# Fitting a minibinder to ribosomal protein uL6

How do you cover a small hydrophobic patch when it is bordered by charges of both signs? That was the problem posed by this site on large ribosomal subunit protein uL6 from Desulforudis audaxviator, where a helix presents alanine, methionine and leucines close to glutamates, arginines and lysines. All the structures and outcomes below came from computational models, and none was checked by experiment.

Target sequence: MSRIGRMPIKIPPDVKITIEGNTVRVEGPKGRLEREIPANTKLVVENGRAVIEKAGEEKPGTAMLGLTRTLVANMVDGVTKGFQRNLELTGVGYRASLQGRKLVMTLGYSHPVEYEPPADIEIEVPAVTRIIIRGADKEKVGRVAAKIRSFRSPEPYKGKGVRYEGEKIRLKAGKAGLKKR

Starting binder, 93 residues: GEDEREFRELMREVLRILRRKAEEYPDDDPFFIFELIVEAYEKGKDRREILELIKWLLEWILRRFEKSGKLSEEEVRELRRFIRVAERLLERQ

Here is the predicted structure of the unmutated complex.
Amino acid sequence: MSRIGRMPIKIPPDVKITIEGNTVRVEGPKGRLEREIPANTKLVVENGRAVIEKAGEEKPGTAMLGLTRTLVANMVDGVTKGFQRNLELTGVGYRASLQGRKLVMTLGYSHPVEYEPPADIEIEVPAVTRIIIRGADKEKVGRVAAKIRSFRSPEPYKGKGVRYEGEKIRLKAGKAGLKKR
Amino acid sequence: GEDEREFRELMREVLRILRRKAEEYPDDDPFFIFELIVEAYEKGKDRREILELIKWLLEWILRRFEKSGKLSEEEVRELRRFIRVAERLLERQ
């Protein structure tokens, strides 16, 4: 972990990085992203690699360099590979569909739940119980996934609701679980 | 002892602010940065380095949200107070 901040970031040939002050802009096949990095860091690009270096008067600690590297590396991965989160619906009658870009879900409420994603996020519904969220911005993919999950978070007894694929839900046991609560 | 207790209190306060802002402004939420900081702490980075990250995060929230009008005067005072707590804890390292 501590040496990660000094490890170079490989820049694929289809990625362009522009640096203006503390703002890093990354462009690639899946879009463009920009982010402000700490004033006591800078991004140095050479020979198809990017490295986070110390800048300014205050020396950053290794954790600061590591954070900055992770933020930039995520931008590069996002505009090339993209990011995704997968969600699952559990419960009788719970289902998802798409109307154009709009996600429409039946989650046991008296009304359907509708969600329109941001323009730079794509939602796919490969099965009525599966939702895929994709985009270049890892942060935004995560937020959209969390928002969709929040419409009906998994309940503790049978796990009904919307959950991340592979998420372990701690279910309450019957009488014994209530006494241990 | 006392420094660890104050550190944990600061982390809880930062988390509370981030949860509130994530609900209010889901497209601008810096919660992912806090998650990276917690991961660093869990992997054994010392408290001084984590405090530097927390201070930077709080200052970043001020810069990003204050200019856009997304912070109340009370929230600005709260964030500045927490920055001073982080600074005081850093001085005691």

Each mutant was compared with the parent sequence, meaning the best design at that point.

## The central helix and its charged rim

In the starting model, binder helix 2 laid F32 on target L71 and E139, and L36 on target L67 and T70. Binder helix 3 added L53 and W56 around target M64 and L67, while the backbone leading into helix 2 hydrogen-bonded to target R143.

The first mutant, D27F, D28R, K45R and L53F, ranked lower. In the parent sequence, binder D27 and D28 lay by target R143, K45 hydrogen-bonded to target T62, and L53 fitted against target A63, M64 and L67. A phenyl ring may have crowded the leucine's space, or the new arginine may have repelled target R143, but the mutant had no reliable pose in which to check.

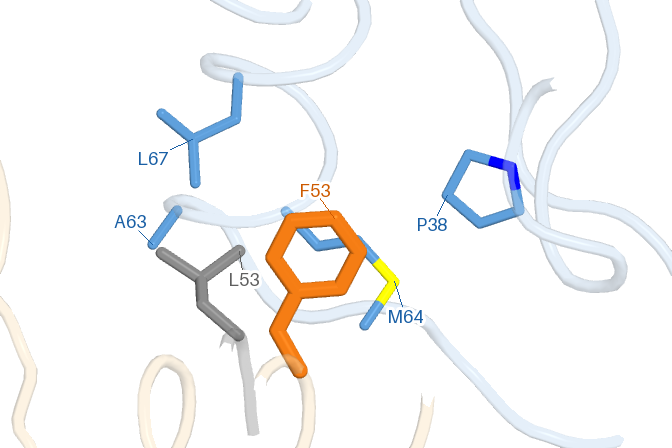
The L53F mutation, with the old side chain in gray, the new one in orange, and target P38, A63, M64 and L67 in blue. Here and below, any dashes link polar atoms that lie close in one sampled model; the description keeps to bonds found in a majority of the models.

Combining F32E, E49Y, W56S and W60K was predicted to impair binding. It removed the aromatic contacts of binder F32 and W56, replaced the E49 carboxylate near its hydrogen-bond partner, target T62, and changed a tryptophan that had grazed target E36. No convincing complex emerged. Losing so much nonpolar surface was a plausible cause, though no single mutation could be blamed.

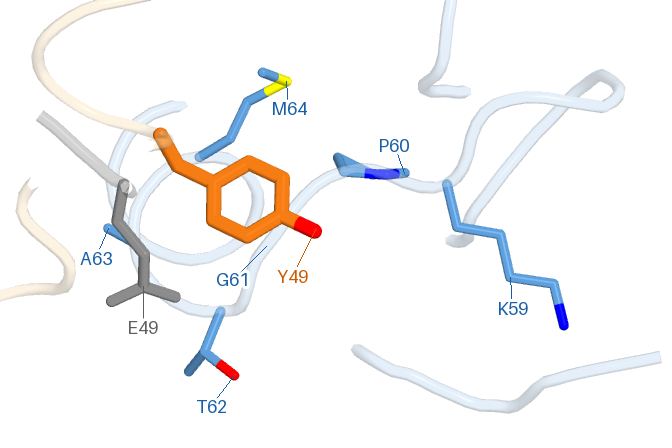
The E49Y mutation beside target K59, P60, G61, T62, A63 and M64.

D27F with F32R and L36R also ranked lower, and its placement was uncertain. Binder F32 and L36 had covered target L71 and L67. Arginine is costly to bury without a compensating partner, so it probably made a poor cover for those leucines.

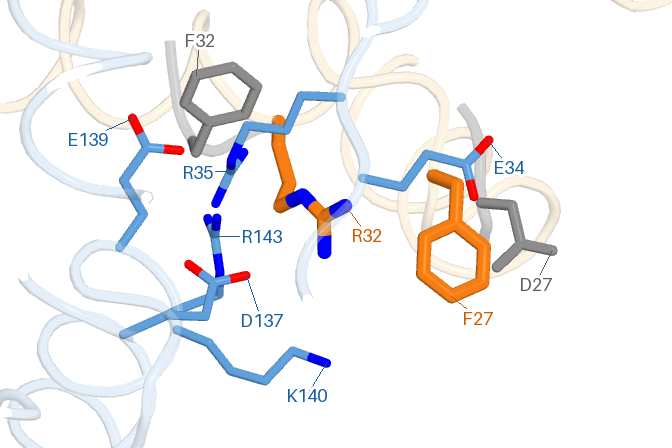
F32R and D27F near target E34, R35, D137, E139, K140 and R143, with the old binder superimposed on the new pose.

## The turn into binder helix 2

D29P alone was predicted to impair binding. Binder D29 had rested against target R143 and formed a backbone hydrogen bond to it. Proline restricts the backbone and lacks an amide hydrogen, so it may have disturbed that particular arrangement, although the mutant could not be placed with confidence.

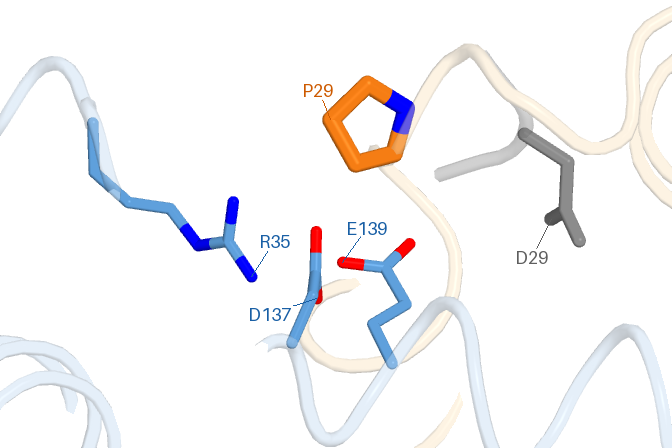
D29P near target R35, D137 and E139, with the old binder overlaid on the new pose.

D29E ranked lower as well, with no dependable pose. Glutamate kept the charge and added just one methylene, suggesting that negative charge alone was not enough to preserve the arrangement beside target R143.

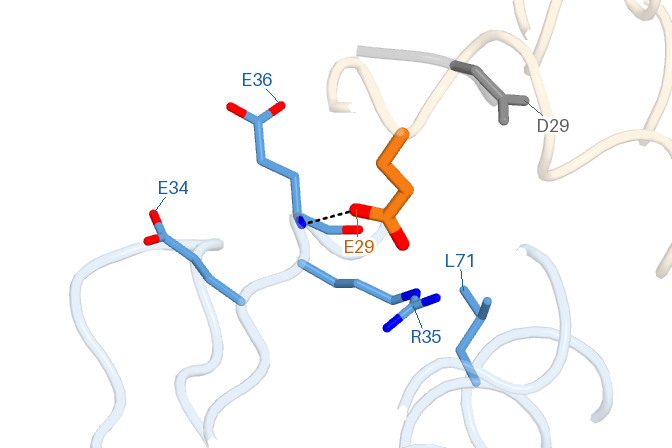
D29E near target E34, R35, E36 and L71, with the old binder aligned to the new pose.

The D28A mutant was predicted to impair binding, so the starting design remained the parent sequence. Binder D28 had only brushed target R143, yet the alanine mutant had no well-defined position on the target. That faint contact did not explain the result.

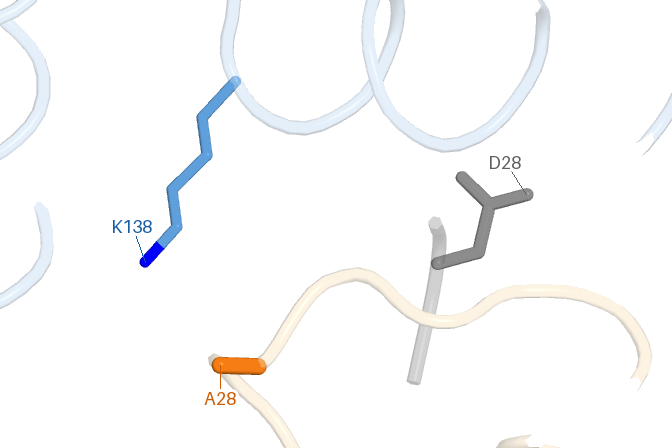
D28A and target K138, with the old binder superimposed on the new pose.

## Around target L67

L36I, A40M, E49D and W60M together ranked higher and became the parent sequence. In a shifted pose, binder I36 kept the leucine's contacts with target L67 and T70 and also reached L71. Binder A40 had made no consistent contact, whereas the longer M40 lay on target A63 and L67. Binder D49 stayed against target A63 but lost the hydrogen bonds to T62, and M60 settled on target E36, which the tryptophan had hardly reached. Fuller coverage of the nonpolar patch may have outweighed the lost hydrogen bonds, but the gain belonged to the set as a whole.

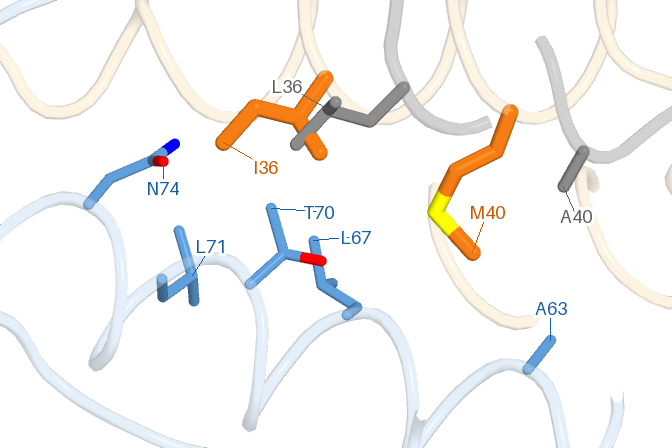
L36I and A40M with target A63, L67, T70, L71 and N74.

Adding A22W, F31Y, I36F and R63Y was predicted to impair binding. Binder F36 retained target L67 but lost T70 and L71, and Y63 merely rested on target E36, where arginine had formed a salt bridge. Binder W22 made fuller contact with target R143, while position 31 stayed off the interface. The pose moved and some contacts appeared, including binder F32 on target L67, but binder M40 and W56 both left that leucine. The larger ring at position 36 may have displaced its neighbors, and the missing salt bridge could also have mattered.

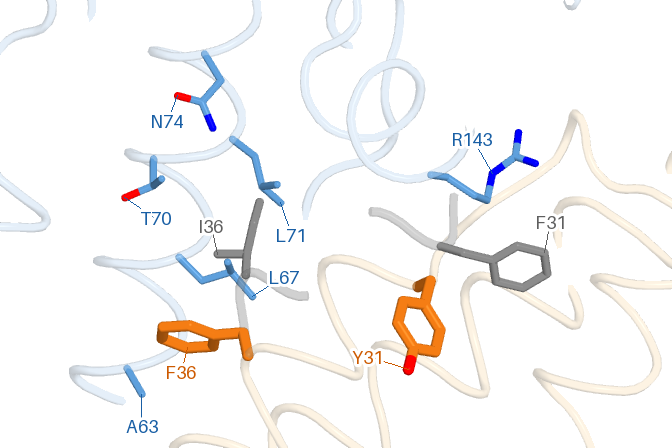
I36F and F31Y with target A63, L67, T70, L71, N74 and R143.

The mutant carrying F32R, I36L, M40A and E78V ranked far lower. It gave no trustworthy complex, leaving only the old contacts as a guide. Binder F32 had by now been lying on target R35 and E139, and I36 and M40 on the central helix, while E78 had no steady partner. Trading the ring for a charge while trimming the methionine probably removed too much packing.

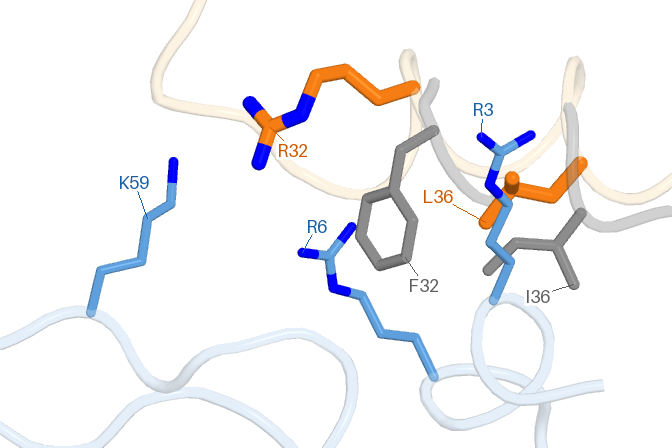
F32R and I36L with target R3, R6 and K59, the old binder being overlaid on the new pose.

F34M by itself ranked lower. Neither side chain made lasting contact with the target, yet the pose changed, and binder I33, I36 and M40 all lost target L67. New hydrogen bonds to target R143 and G61, and a contact between binder W56 and target L71, apparently did not compensate. Binder F34 may have helped hold the contacting helices in position.

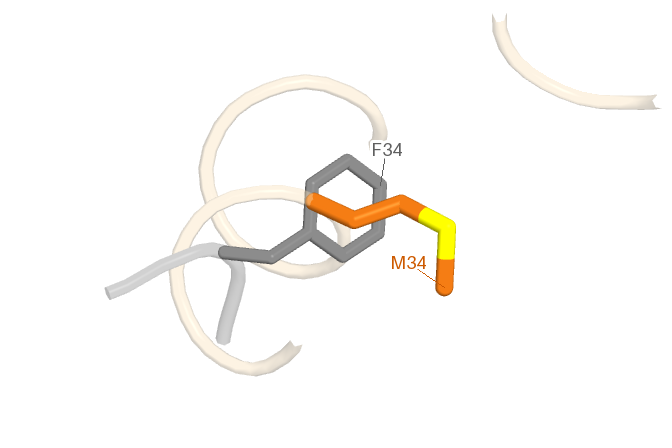
The F34M mutation, with no target residue near enough to be drawn.

## The target strand and neighboring helices

P30Q, L58S and L90M were predicted to improve binding greatly, and all were carried forward. Binder Q30 only skimmed target E34, R35 and E36, where proline had made no steady contact, and positions 58 and 90 stayed off the interface. As the pose shifted, binder E23 met target K147 and binder R19 came against target R143 despite their like charges, while binder I33 lost target L67. These contacts did not readily explain so large a gain. An indirect effect on the shape or packing of the binder's helices was possible.

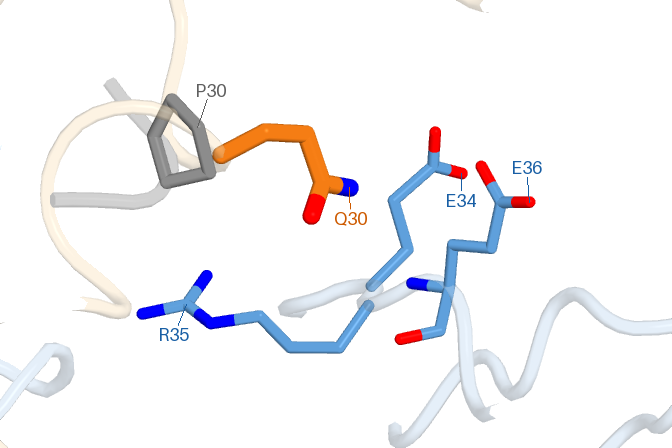
P30Q beside target E34, R35 and E36.

With D29P, F32S, I36L and I54V, the design ranked far lower. Binder F32 had spanned target E139, K140 and R143, but serine reached only E139, and nearby binder E35 lost target E139 and R143. Binder P29 exchanged the aspartate's salt bridges to target R35 and K140 for a backbone hydrogen bond to R35. Binder L36 kept the central helix but lost target E139, and position 54 made no steady contact either way. Although binder A22 and E23 picked up target R143, weaker packing along that helix was a likely cause of the drop.

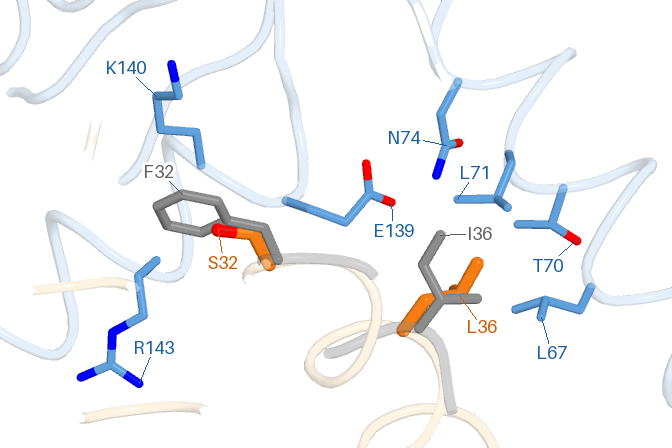
I36L and F32S with target L67, T70, L71, N74, E139, K140 and R143.

D29P on its own, made in the same parent sequence, ranked slightly higher and was kept. The salt bridges of binder D29 had come with like-charge neighbors, target D120 and D137. Proline gave up both attraction and repulsion and nestled against target E34 and R35. Binder Q30 gained a hydrogen bond to the backbone of target E36, and binder I33 regained target L67. This mutation had ranked lower in the starting design, where position 29 faced target R143 and preceded another proline, so its effect seemed to depend on context. It was also unlikely to have caused the previous mutant's drop by itself.

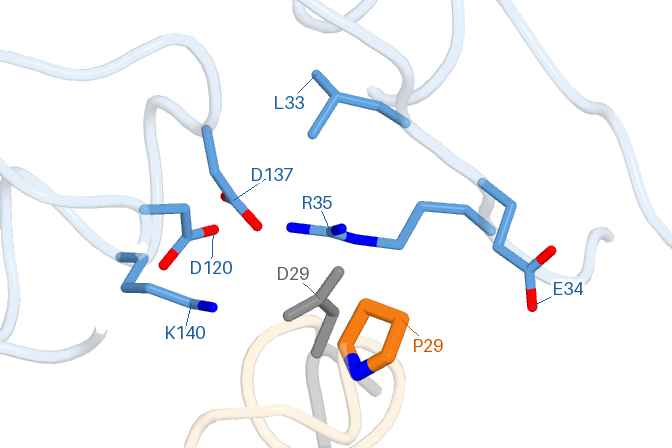
D29P with target L33, E34, R35, D120, D137 and K140.

I33M, L53F and M60W were predicted to impair binding severely. Binder I33 had bridged target R35, L67 and L71, L53 had fitted against target A63, M64 and L67, and M60 had lain on target E36. Longer or bulkier replacements may have overfilled the interface, but without a credible pose this remained a guess.

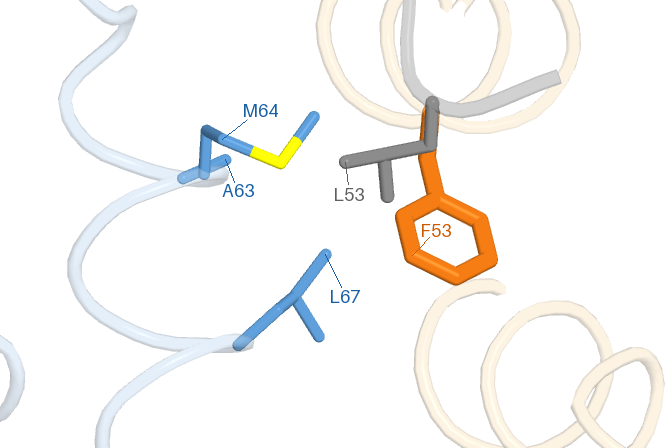
L53F with target A63, M64 and L67.

## The interface as a whole

The best design carried D29P, P30Q, L36I, A40M, E49D, L58S, W60M and L90M. It ranked far higher than the start, and its interface was predicted with confidence.

Final sequence: GEDEREFRELMREVLRILRRKAEEYPDDPQFFIFEIIVEMYEKGKDRRDILELIKWLSEMILRRFEKSGKLSEEEVRELRRFIRVAERLMERQ

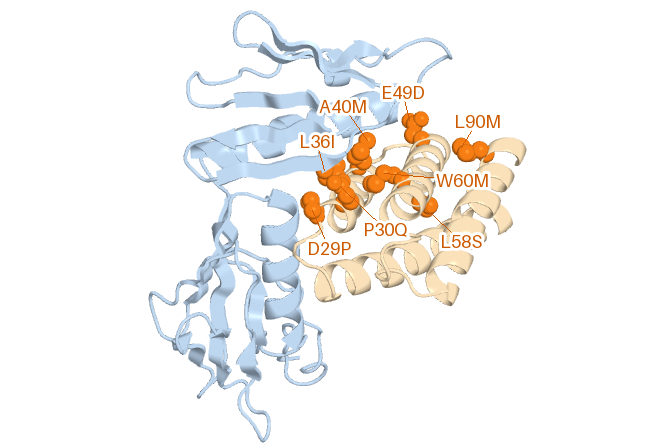
The final complex, with the target in pale blue, the binder in pale orange, and side chains that differ from the start as orange spheres.

The predictions favored a continuous nonpolar cover over target A63, M64, L67 and L71, supplied by aliphatic binder residues I33, I36, M40 and L53 together with aromatic W56. They also favored keeping a broad ring at binder position 32, lying across target E139, K140 and R143. Complementary charges lined the rim of the final model: binder E23 paired with target K147, binder E35 with target R143, binder R63 with target E36, and binder R64 with target E34 and E36. Binder P29 and Q30 fitted the target strand, though the proline helped only in the later background.

The predictions disfavored designs with charged or small polar residues at binder positions 32 and 56, arginine or phenylalanine at 36, or phenylalanine at 53, although each of these was only tried alongside other mutations. The single mutants D28A and F34M added a further caution against assuming that a residue with little or no target contact is free to change.